Designing an antibody Fv against a RimJ/RimL N-acetyltransferase

The target is a RimJ/RimL family protein N-acetyltransferase from Actinomycetes, or possibly one domain of it.

Target sequence: MIWTVATATGRLVVREQLEPDDEPGLLELFAACDDWFEATTGGPSGPGDVQSLFYALPEGASFEDKRLFTIRDGEKIVGLIDAVLGHPHRTAVAVGLFLVAPSHRGRGVGAAVARVLLDEARESGLDTVTASAHNAWPPGQAFLRTLGFTVGPPAEPSGNRATAAGETPARRATLTLQP

Starting Fv: VH: QVQLQESGPGLVAPSQSLSITCTVSGFSSKDFPINWVRQPPGKGLEWLGMIIGGGTIHYNSALKSRLSISKDNSKSQVFLKMNSLHTDDTARYYCARFYFLTPQYWGQGTTVTVSS VL: DIVLTQSPASLSASVGETVTITCRASGNIKLFLAWYQQKQGKSPQLLVYYTSDPGDGVPSRFSGSGSGTQYSLKINSLQPDDFGSYYCQHATSSTTFGGGTKLEIK

Here is the predicted structure of the unmutated complex.
Amino acid sequence: MIWTVATATGRLVVREQLEPDDEPGLLELFAACDDWFEATTGGPSGPGDVQSLFYALPEGASFEDKRLFTIRDGEKIVGLIDAVLGHPHRTAVAVGLFLVAPSHRGRGVGAAVARVLLDEARESGLDTVTASAHNAWPPGQAFLRTLGFTVGPPAEPSGNRATAAGETPARRATLTLQP
Amino acid sequence: QVQLQESGPGLVAPSQSLSITCTVSGFSSKDFPINWVRQPPGKGLEWLGMIIGGGTIHYNSALKSRLSISKDNSKSQVFLKMNSLHTDDTARYYCARFYFLTPQYWGQGTTVTVSS
Amino acid sequence: DIVLTQSPASLSASVGETVTITCRASGNIKLFLAWYQQKQGKSPQLLVYYTSDPGDGVPSRFSGSGSGTQYSLKINSLQPDDFGSYYCQHATSSTTFGGGTKLEIK
């Protein structure tokens, strides 16, 4: 699926599903987001972080329910959203990653895209969105609060993705979607 | 040139452990997933597990209790260990490098026979 | 975990014929399906990835198609060197292979 989103930086395209040709652009996006990677994992991004988009799932989740979205400014990938439908329960969606390139931060791009996708989730009958915000990355916490999420205290990471050495505790954030 | 080579024990007794080393060259093991796959004689391919570039490990759920995968990036080596061997574990064992969810480059494989 | 069901399990065909092998997934695999050829005594070789993209150096007579849960490998104009086993494969946090199809020359 494809959405066109009007933003302060112009019209951006949100596209569902990654393809093999997207890997170079994702490597560039992740390198541009090394500030986030340094803060949350203790080091810069590498190819393994892009690979994790395809291989990582929460326990009990199915690949069929995984949703990967790119945010595009022309041909350039400027953002990425990683979500899993039906987790932790049938009418929920869990957002594992929401990145925006530094060139597009602070201009309402993330919020504009998130609102389009939240509206889609609501129209699909989902009632709950969960996300993680790293304690060491306050901009992520602020972003989620702007969208109406309740951001909880730092907690032990769940699953095997968050127990790697050098990673910081994450906060569970929850949004209830109203029909 | 991308190359993978498996090195294993050849013959192992039942109830013992198996250790296989995958030595890679032509790429950095920190950059690509490395998978372990086996093939019993005359049978199909069975995935055992993988270690991704960042070090996270995924196992075949049916074999998870007996498997251990690790790597040493400084030596360009990936390791497979399997405990409590049965004769059914007789197979050719492969390591393979993935590109975009697809094993693209395979080692030659090493045959492990589990027999008294 | 996704289960891949491959059919037929074996197939006999003559040089010059066109054959089709199918792979059915237990859930939607979103085009993330690959096909491999394995000749007797050799390692598997990539033929097709992402449903229809050819592997490096793979002849155009090998083609893949499909969507959702249903996928196919088509081999046009069989050559003597095409006999062997064929496997479909899907990967996520785990990797699964189809049971294989043995292609024999009549």
């Amino acid at each position: 699926m494809i959405w066109t989103v009007a933003t302060a930086t112009g019209r951006l395209v949100v596209r569902e599903q990654l393809e093999p040709d997207d890997e170079p652009g994702l490597l560039e996006l992740f390198a541009a987001c090394d500030d986030w990677f340094e803060a949350t994992t203790g080091g810069p991004s590498g190819p393994g972080d892009v690979q994790s988009l395809f291989y990582a799932l929460p326990e009990g989740a199915s690949f069929e329910d995984k949703r990967l979205f790119t945010i595009r400014d022309g041909e350039k990938i400027v953002g990425l959203i990683d979500a899993v439908l039906g987790h932790p329960h049938r009418t929920a969606v869990a957002v594992g990653l929401f990145l925006v390139a530094p060139s597009h931060r602070g201009r309402g791009v993330g919020a504009a895209v998130a609102r389009v996708l939240l509206d889609e989730a609501r129209e699909s009958g989902l009632d709950t969105v969960t996300a993680s915000a790293h304690n060491a990355w306050p901009p992520g916490q602020a972003f989620l609060r702007t969208l109406g999420f309740t951001v909880g205290p730092p907690a032990e990471p769940s699953g095997n993705r968050a127990t790697a050495a050098g990673e910081t505790p994450a906060r569970r954030a929850t949004l209830t979607l109203q029909p | 040139q991308v190359q993978l080579q498996e090195s294993g024990p050849g013959l192992v007794a039942p109830s013992q452990s198996l250790s296989i080393t995958c030595t890679v060259s032509g790429f950095s093991s920190k950059d690509f997933p490395i998978n372990w796959v086996r093939q019993p004689p005359g049978k199909g391919l069975e995935w055992l597990g993988m270690i991704i570039g960042g070090g996270t490990i995924h196992y075949n759920s049916a074999l998870k209790s007996r498997l251990s995968i690790s790597k040493d990036n400084s030596k360009s080596q990936v390791f497979l260990k399997m405990n409590s061997l049965h004769t059914d574990d007789t197979a050719r064992y492969y390591c393979a490098r993935f590109y975009f969810l697809t094993p693209q480059y395979w080692g030659q494989g090493t045959t492990v026979t589990v027999s008294s | 975990d996704i289960v891949l069901t491959q059919s037929p399990a074996s197939l006999s065909a003559s040089v010059g014929e066109t054959v089709t092998i199918t792979c059915r997934a237990s859930g939607n695999i979103k085009l993330f399906l690959a096909w491999y050829q394995q000749k007797q005594g050799k390692s598997p070789q990539l033929l097709v990835y992402y449903t229809s993209d050819p592997g490096d150096g793979v002849p155009s007579r090998f083609s893949g198609s499909g969507s959702g849960t249903q996928y196919s490998l088509k081999i046009n104009s069989l050559q003597p060197d095409d006999f062997g086993s064929y496997y479909c494969q899907h990967a996520t946090s785990s990797t699964t292979f189809g049971g294989g199809t043995k292609l024999e020359i009549k």

The site includes an acidic stretch from Glu16 to Glu23, a helix bearing Gln51, Phe54 and Tyr55, and a segment from Ser62 to Arg67. Binder residues are marked VH or VL, unmarked residues are the target's, and numbering is sequential along each chain. All structures and binding outcomes are computed, so experiments might show something different. Each variant is built on and compared with the reference, the best design so far.

1. What does VH Phe100Trp with VL Asp53Tyr do to the starting design? Result: Computed binding goes up sharply, and this becomes the reference. VH Trp100 keeps contacts with Glu19, Pro20 and Phe54, reaches Leu18, and hydrogen-bonds to Glu23 and, through its backbone, Gln51. VL Tyr53 covers Pro20, which aspartate only grazed, and hydrogen-bonds to Asp21. The pose also shifts, and neither swap can be credited alone.

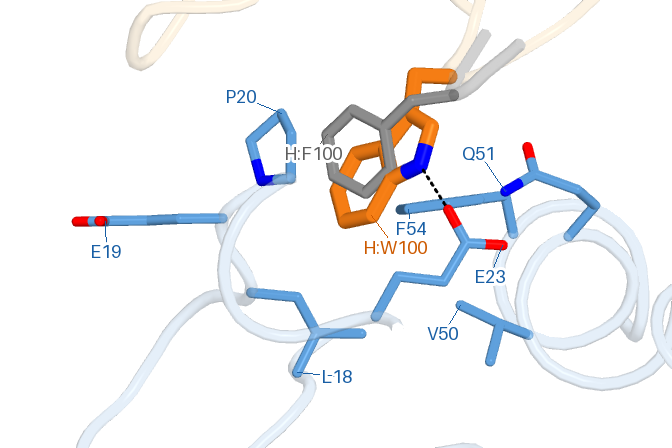
VH Phe100Trp, old side chain gray and new orange, with target residues including Pro20, Glu23 and Phe54 in blue. Here and below, any dashes link polar atoms that lie close in one sampled model; some don't hold up in repeat predictions, and the text doesn't count them.

2. How does VL Tyr53Arg fare? Result: It is predicted to bind worse. Arginine forms salt bridges with Glu19 and Asp21 but leaves Pro20, suggesting that a ring against proline is worth more here than charge pairing.

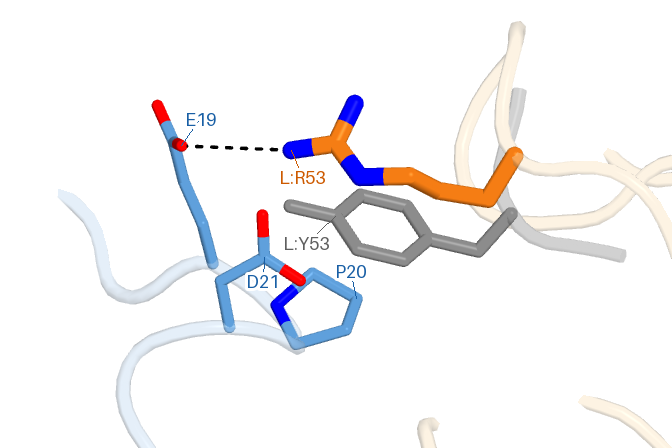
VL Tyr53Arg beside target Glu19, Pro20 and Asp21.

3. What follows from VL Thr92Gly? Result: Computed binding goes up, and the swap joins the reference. Threonine rested against Glu64, whereas glycine only brushes Ser62 through Glu64. The contacts do not explain the gain.

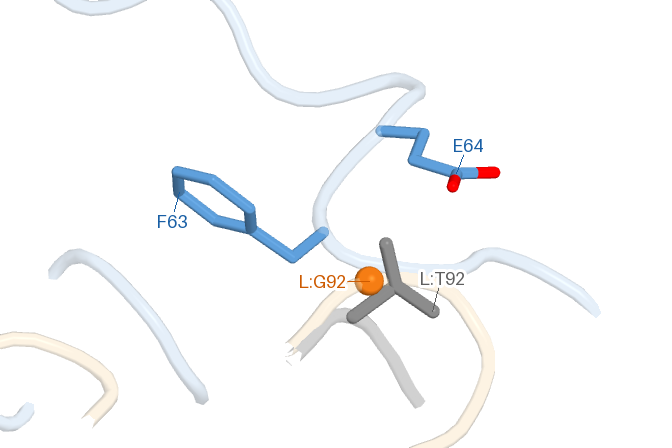
VL Thr92Gly near target Phe63 and Glu64.

4. Does VL Lys30Arg make a difference? Result: Predicted binding is about the same, so the reference stands. Arginine keeps the backbone hydrogen bond to Gln17 and adds bonds to the Phe63 and Lys66 backbones, but remains near the like-charged Arg67.

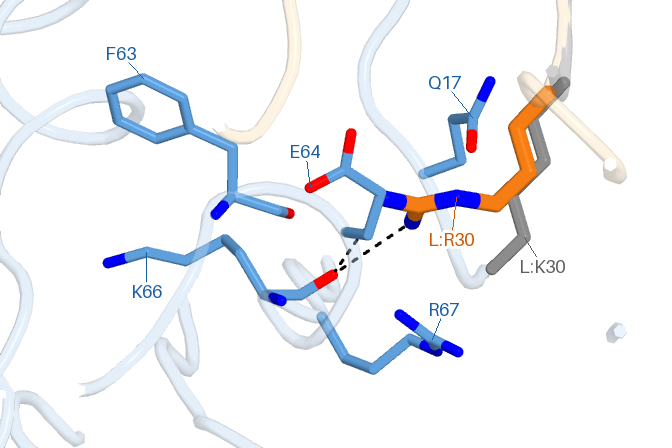
VL Lys30Arg with target Gln17, Phe63, Lys66 and Arg67.

5. What about VH Leu101Trp with VL His90Arg? Result: The pair is predicted to bind worse. VL Arg90 gains a salt bridge to Glu64. VH Trp101 keeps Phe54 but trades leucine's contacts with Tyr55 and Phe63 for Leu18 and Gln51, a change that may outweigh the bridge.

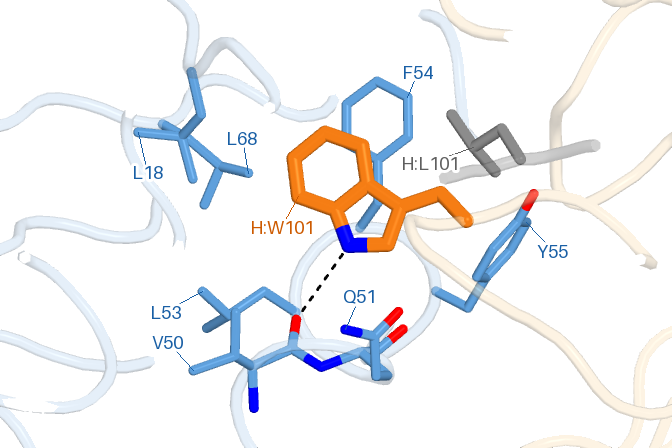
VH Leu101Trp among target Leu18, Gln51, Phe54 and Tyr55.

6. How does VL Tyr53Thr/Ser93His compare? Result: Computed binding goes down steeply. VL Thr53 loses tyrosine's hold on Pro20 and Asp21, while VL position 93 stays at the margin of the interface. Losing the ring is the likelier cause.

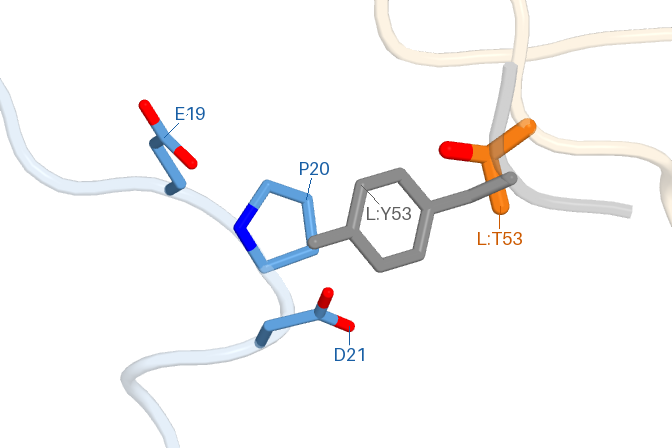
VL Tyr53Thr with target Glu19, Pro20 and Asp21.

7. What happens with VH Phe32Tyr and VL Leu31Lys? Result: Computed binding holds about level, and neither swap is kept. Either ring at VH position 32 lies against Gln51, and VL position 31 gives up only a faint contact with Gln17.

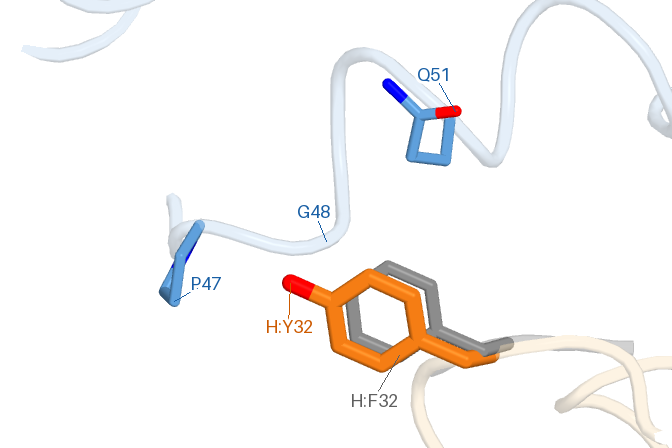
VH Phe32Tyr near target Pro47, Gly48 and Gln51.

8. Where does VH Tyr99Asp with VL Tyr50Arg/Ser93Ala lead? Result: This variant is predicted to bind worse. VH Asp99 loses the hydrogen bond to Glu23, VL Arg50 exchanges bonds to Gln17 and the Leu18 backbone for a Glu19 salt bridge, and VL Ala93 remains peripheral. Either tyrosine's removal could be responsible.

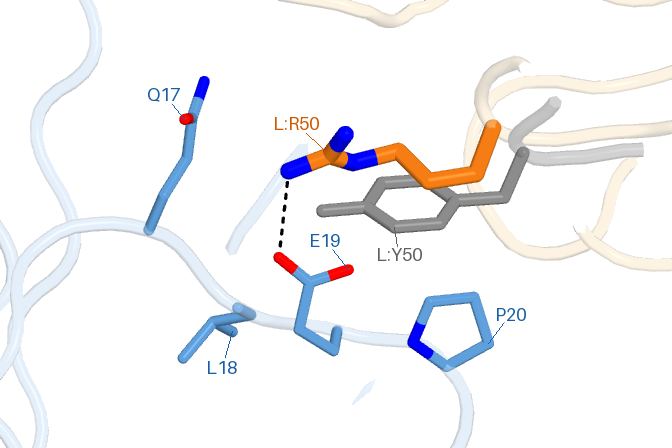
VL Tyr50Arg beside target Gln17 through Pro20.

9. What is the effect of VL Phe32Thr/Ala91His? Result: Computed binding goes far down. VL Thr32 keeps Phe63 but loses Phe54, while VL His91 gains a hydrogen bond to Tyr55. The pose shifts and VH Trp100 loses its bonds to Glu23 and Gln51, so the damage seems to spread across chains.

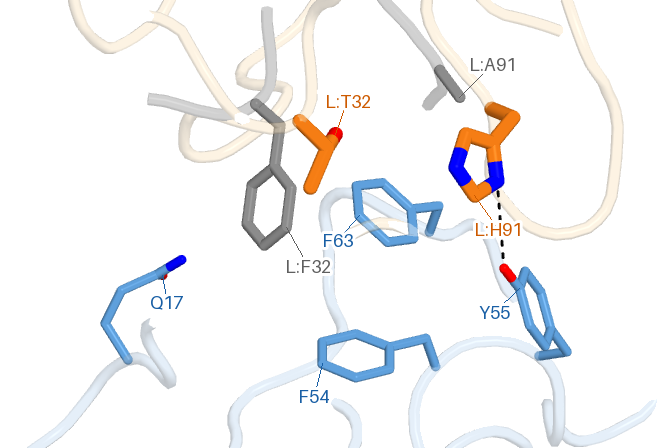
VL Phe32Thr/Ala91His with target Phe54, Tyr55 and Phe63.

10. How does VL Tyr50Lys do? Result: It is predicted to bind much worse. Lysine retains Pro20 and the Leu18 backbone bond and pairs with Glu19, but the Gln17 bond disappears, as does the bond from VL Tyr53 to Asp21. The ring may also help position that neighbor.

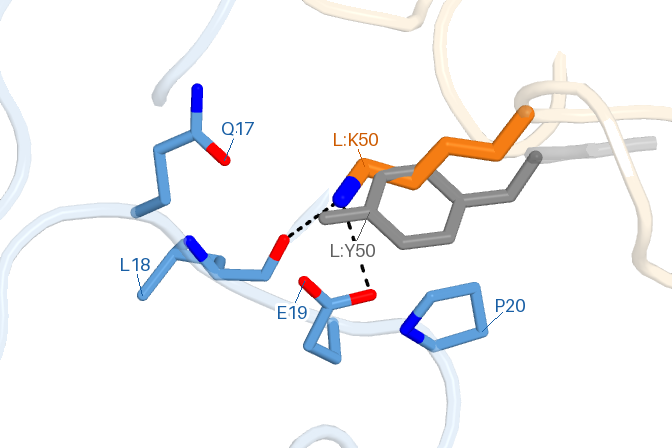
VL Tyr50Lys alongside target Gln17 through Pro20.

11. What comes of VH Phe98Thr/Leu101Phe with VL Lys30His? Result: Computed binding goes down markedly. VH Thr98 no longer reaches Tyr55, VH Phe101 keeps leucine's nonpolar contacts without its backbone bond to Tyr55, and VL His30 loses the backbone bond to Gln17. Their shares of the loss cannot be separated.

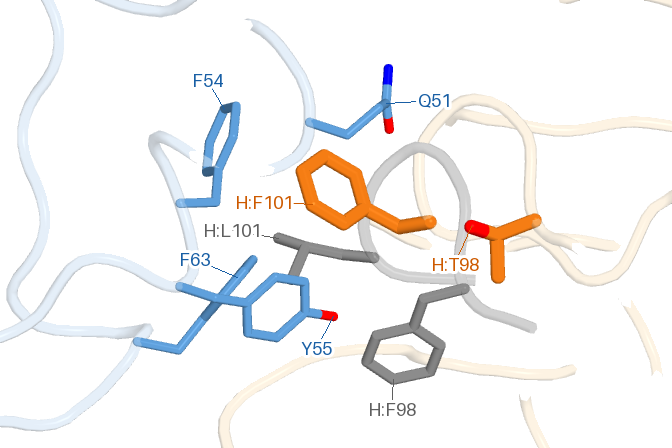
VH Phe98Thr/Leu101Phe near target Phe54, Tyr55 and Phe63.

12. Does VL Phe32Tyr change things? Result: Predicted binding is essentially unchanged, and the reference stays. The ring still spans Phe54 and Phe63, and an added contact with Gln17 brings no clear benefit.

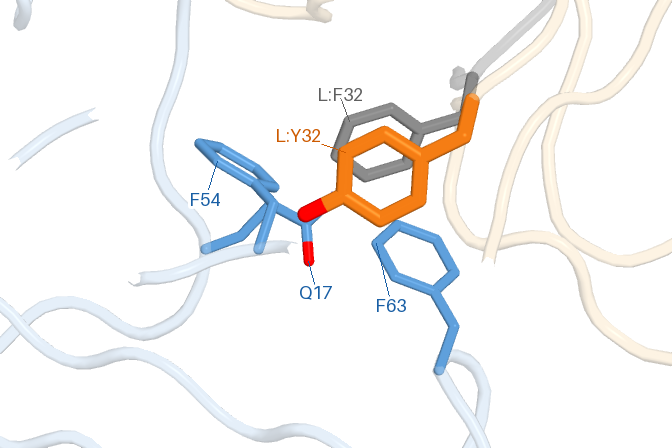
VL Phe32Tyr with target Gln17, Phe54 and Phe63.

13. How about VL Phe32Arg/Tyr49Asp? Result: The variant is predicted to bind far worse. The swaps remove rings that met Phe54 and Phe63, and Pro20, respectively. The Fv cannot be placed reliably on the target, so the new contacts are unknown.

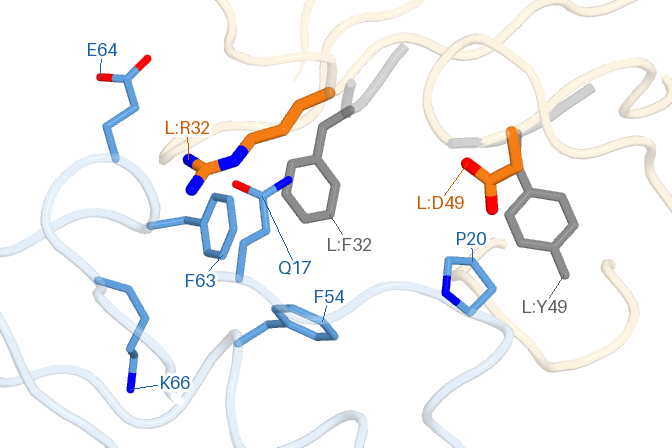
VL Phe32Arg/Tyr49Asp laid onto the reference pose, with target Pro20, Phe54 and Phe63.

14. What does VH Pro33Phe bring? Result: Computed binding goes down. Proline sat against Tyr55, whereas phenylalanine meets Gln51, which VH Phe32 no longer touches. The larger side chain may displace its neighbor.

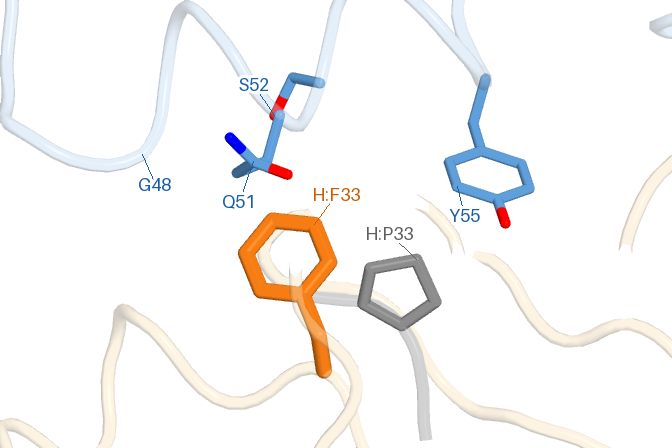
VH Pro33Phe near target Gln51, Ser52 and Tyr55.

15. How does VL Lys30Arg/Phe32Tyr/Ser93Asp fare? Result: It is predicted to bind better and becomes the reference. VL Arg30 adds a salt bridge to Glu16 and hydrogen bonds to Gln17 and the Lys66 backbone, while VL Tyr32 also reaches Gln17. Where serine made little contact, VL Asp93 meets Leu57 and Ser62 and bonds to the Phe63 backbone, despite nearby Glu64. The first two swaps were neutral singly, so the gain may come from the third or from the combination.

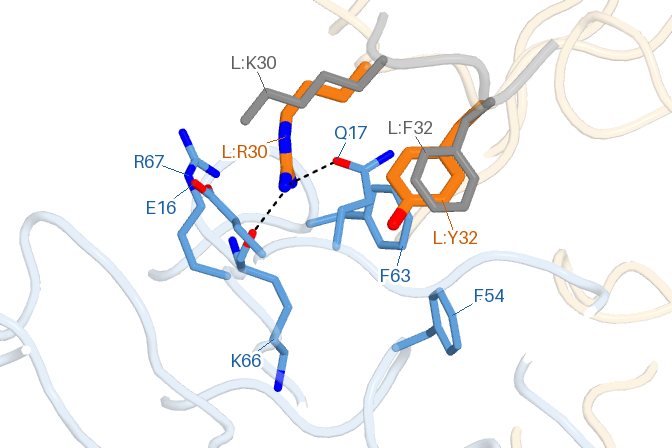
VL Lys30Arg/Phe32Tyr with target Glu16, Gln17, Phe54 and Phe63.

16. What happens with VL Tyr50Leu/Gly92Pro? Result: Computed binding goes down sharply. VL Pro92 fits closer to Tyr55 and Phe63, but VL Leu50 keeps only Pro20, lacking a hydroxyl to bond with Gln17 or Leu18. VL Arg30 also loses its Glu16 bridge. These polar losses plausibly dominate.

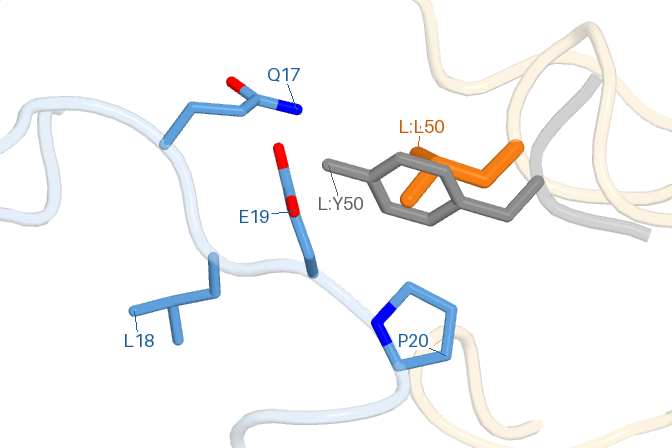
VL Tyr50Leu beside target Gln17 through Pro20.

17. What does VL Arg30Asp do? Result: It is predicted to bind much worse. Of arginine's contacts, only the backbone bond to Gln17 survives. Although aspartate might seem suited to Arg67, it is probably too short for the other bonds and repelled by Glu16.

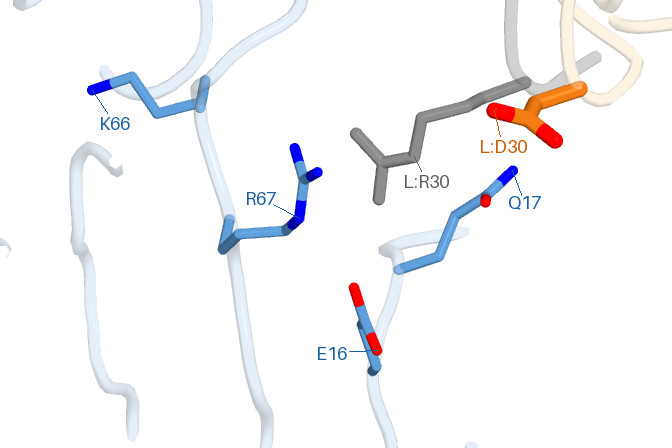
VL Arg30Asp with target Glu16, Gln17, Lys66 and Arg67.

The best design overall is variant 15, predicted to bind far better than the start, with a confidently modelled interface. It carries VH Phe100Trp and VL Lys30Arg/Phe32Tyr/Asp53Tyr/Thr92Gly/Ser93Asp.

Final Fv: VH: QVQLQESGPGLVAPSQSLSITCTVSGFSSKDFPINWVRQPPGKGLEWLGMIIGGGTIHYNSALKSRLSISKDNSKSQVFLKMNSLHTDDTARYYCARFYWLTPQYWGQGTTVTVSS VL: DIVLTQSPASLSASVGETVTITCRASGNIRLYLAWYQQKQGKSPQLLVYYTSYPGDGVPSRFSGSGSGTQYSLKINSLQPDDFGSYYCQHAGDSTTFGGGTKLEIK

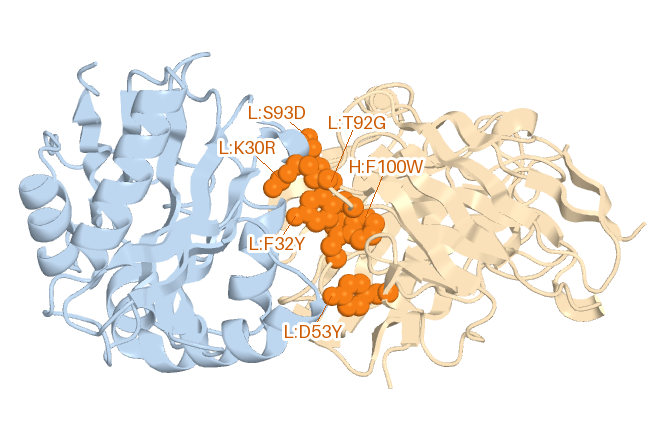
The final complex, target pale blue and binder pale orange, with side chains that differ from the start as orange spheres.

The predictions favor tyrosines at VL positions 50 and 53, where rings cover Pro20 and hydrogen-bond along Gln17 to Asp21. They also favor phenylalanine or tyrosine at VL position 32 against Phe54 and Phe63, and VH Pro33 against Tyr55. VH Tyr99, Trp100 and Leu101 supply aromatic and nonpolar surface around Phe54, though their exact partners vary: in the final model, VH Leu101 takes over the contacts with Leu18 through Pro20. At the edge, the preferred set is a long, positive side chain at VL position 30, glycine at VL position 92, and VL Asp93 together with VL Arg30 and Tyr32. The predictions argue against a bulky ring at VH position 33, an acid at VL position 30, and trading VL Tyr50 or Tyr53 for salt bridges, however acidic the target surface looks.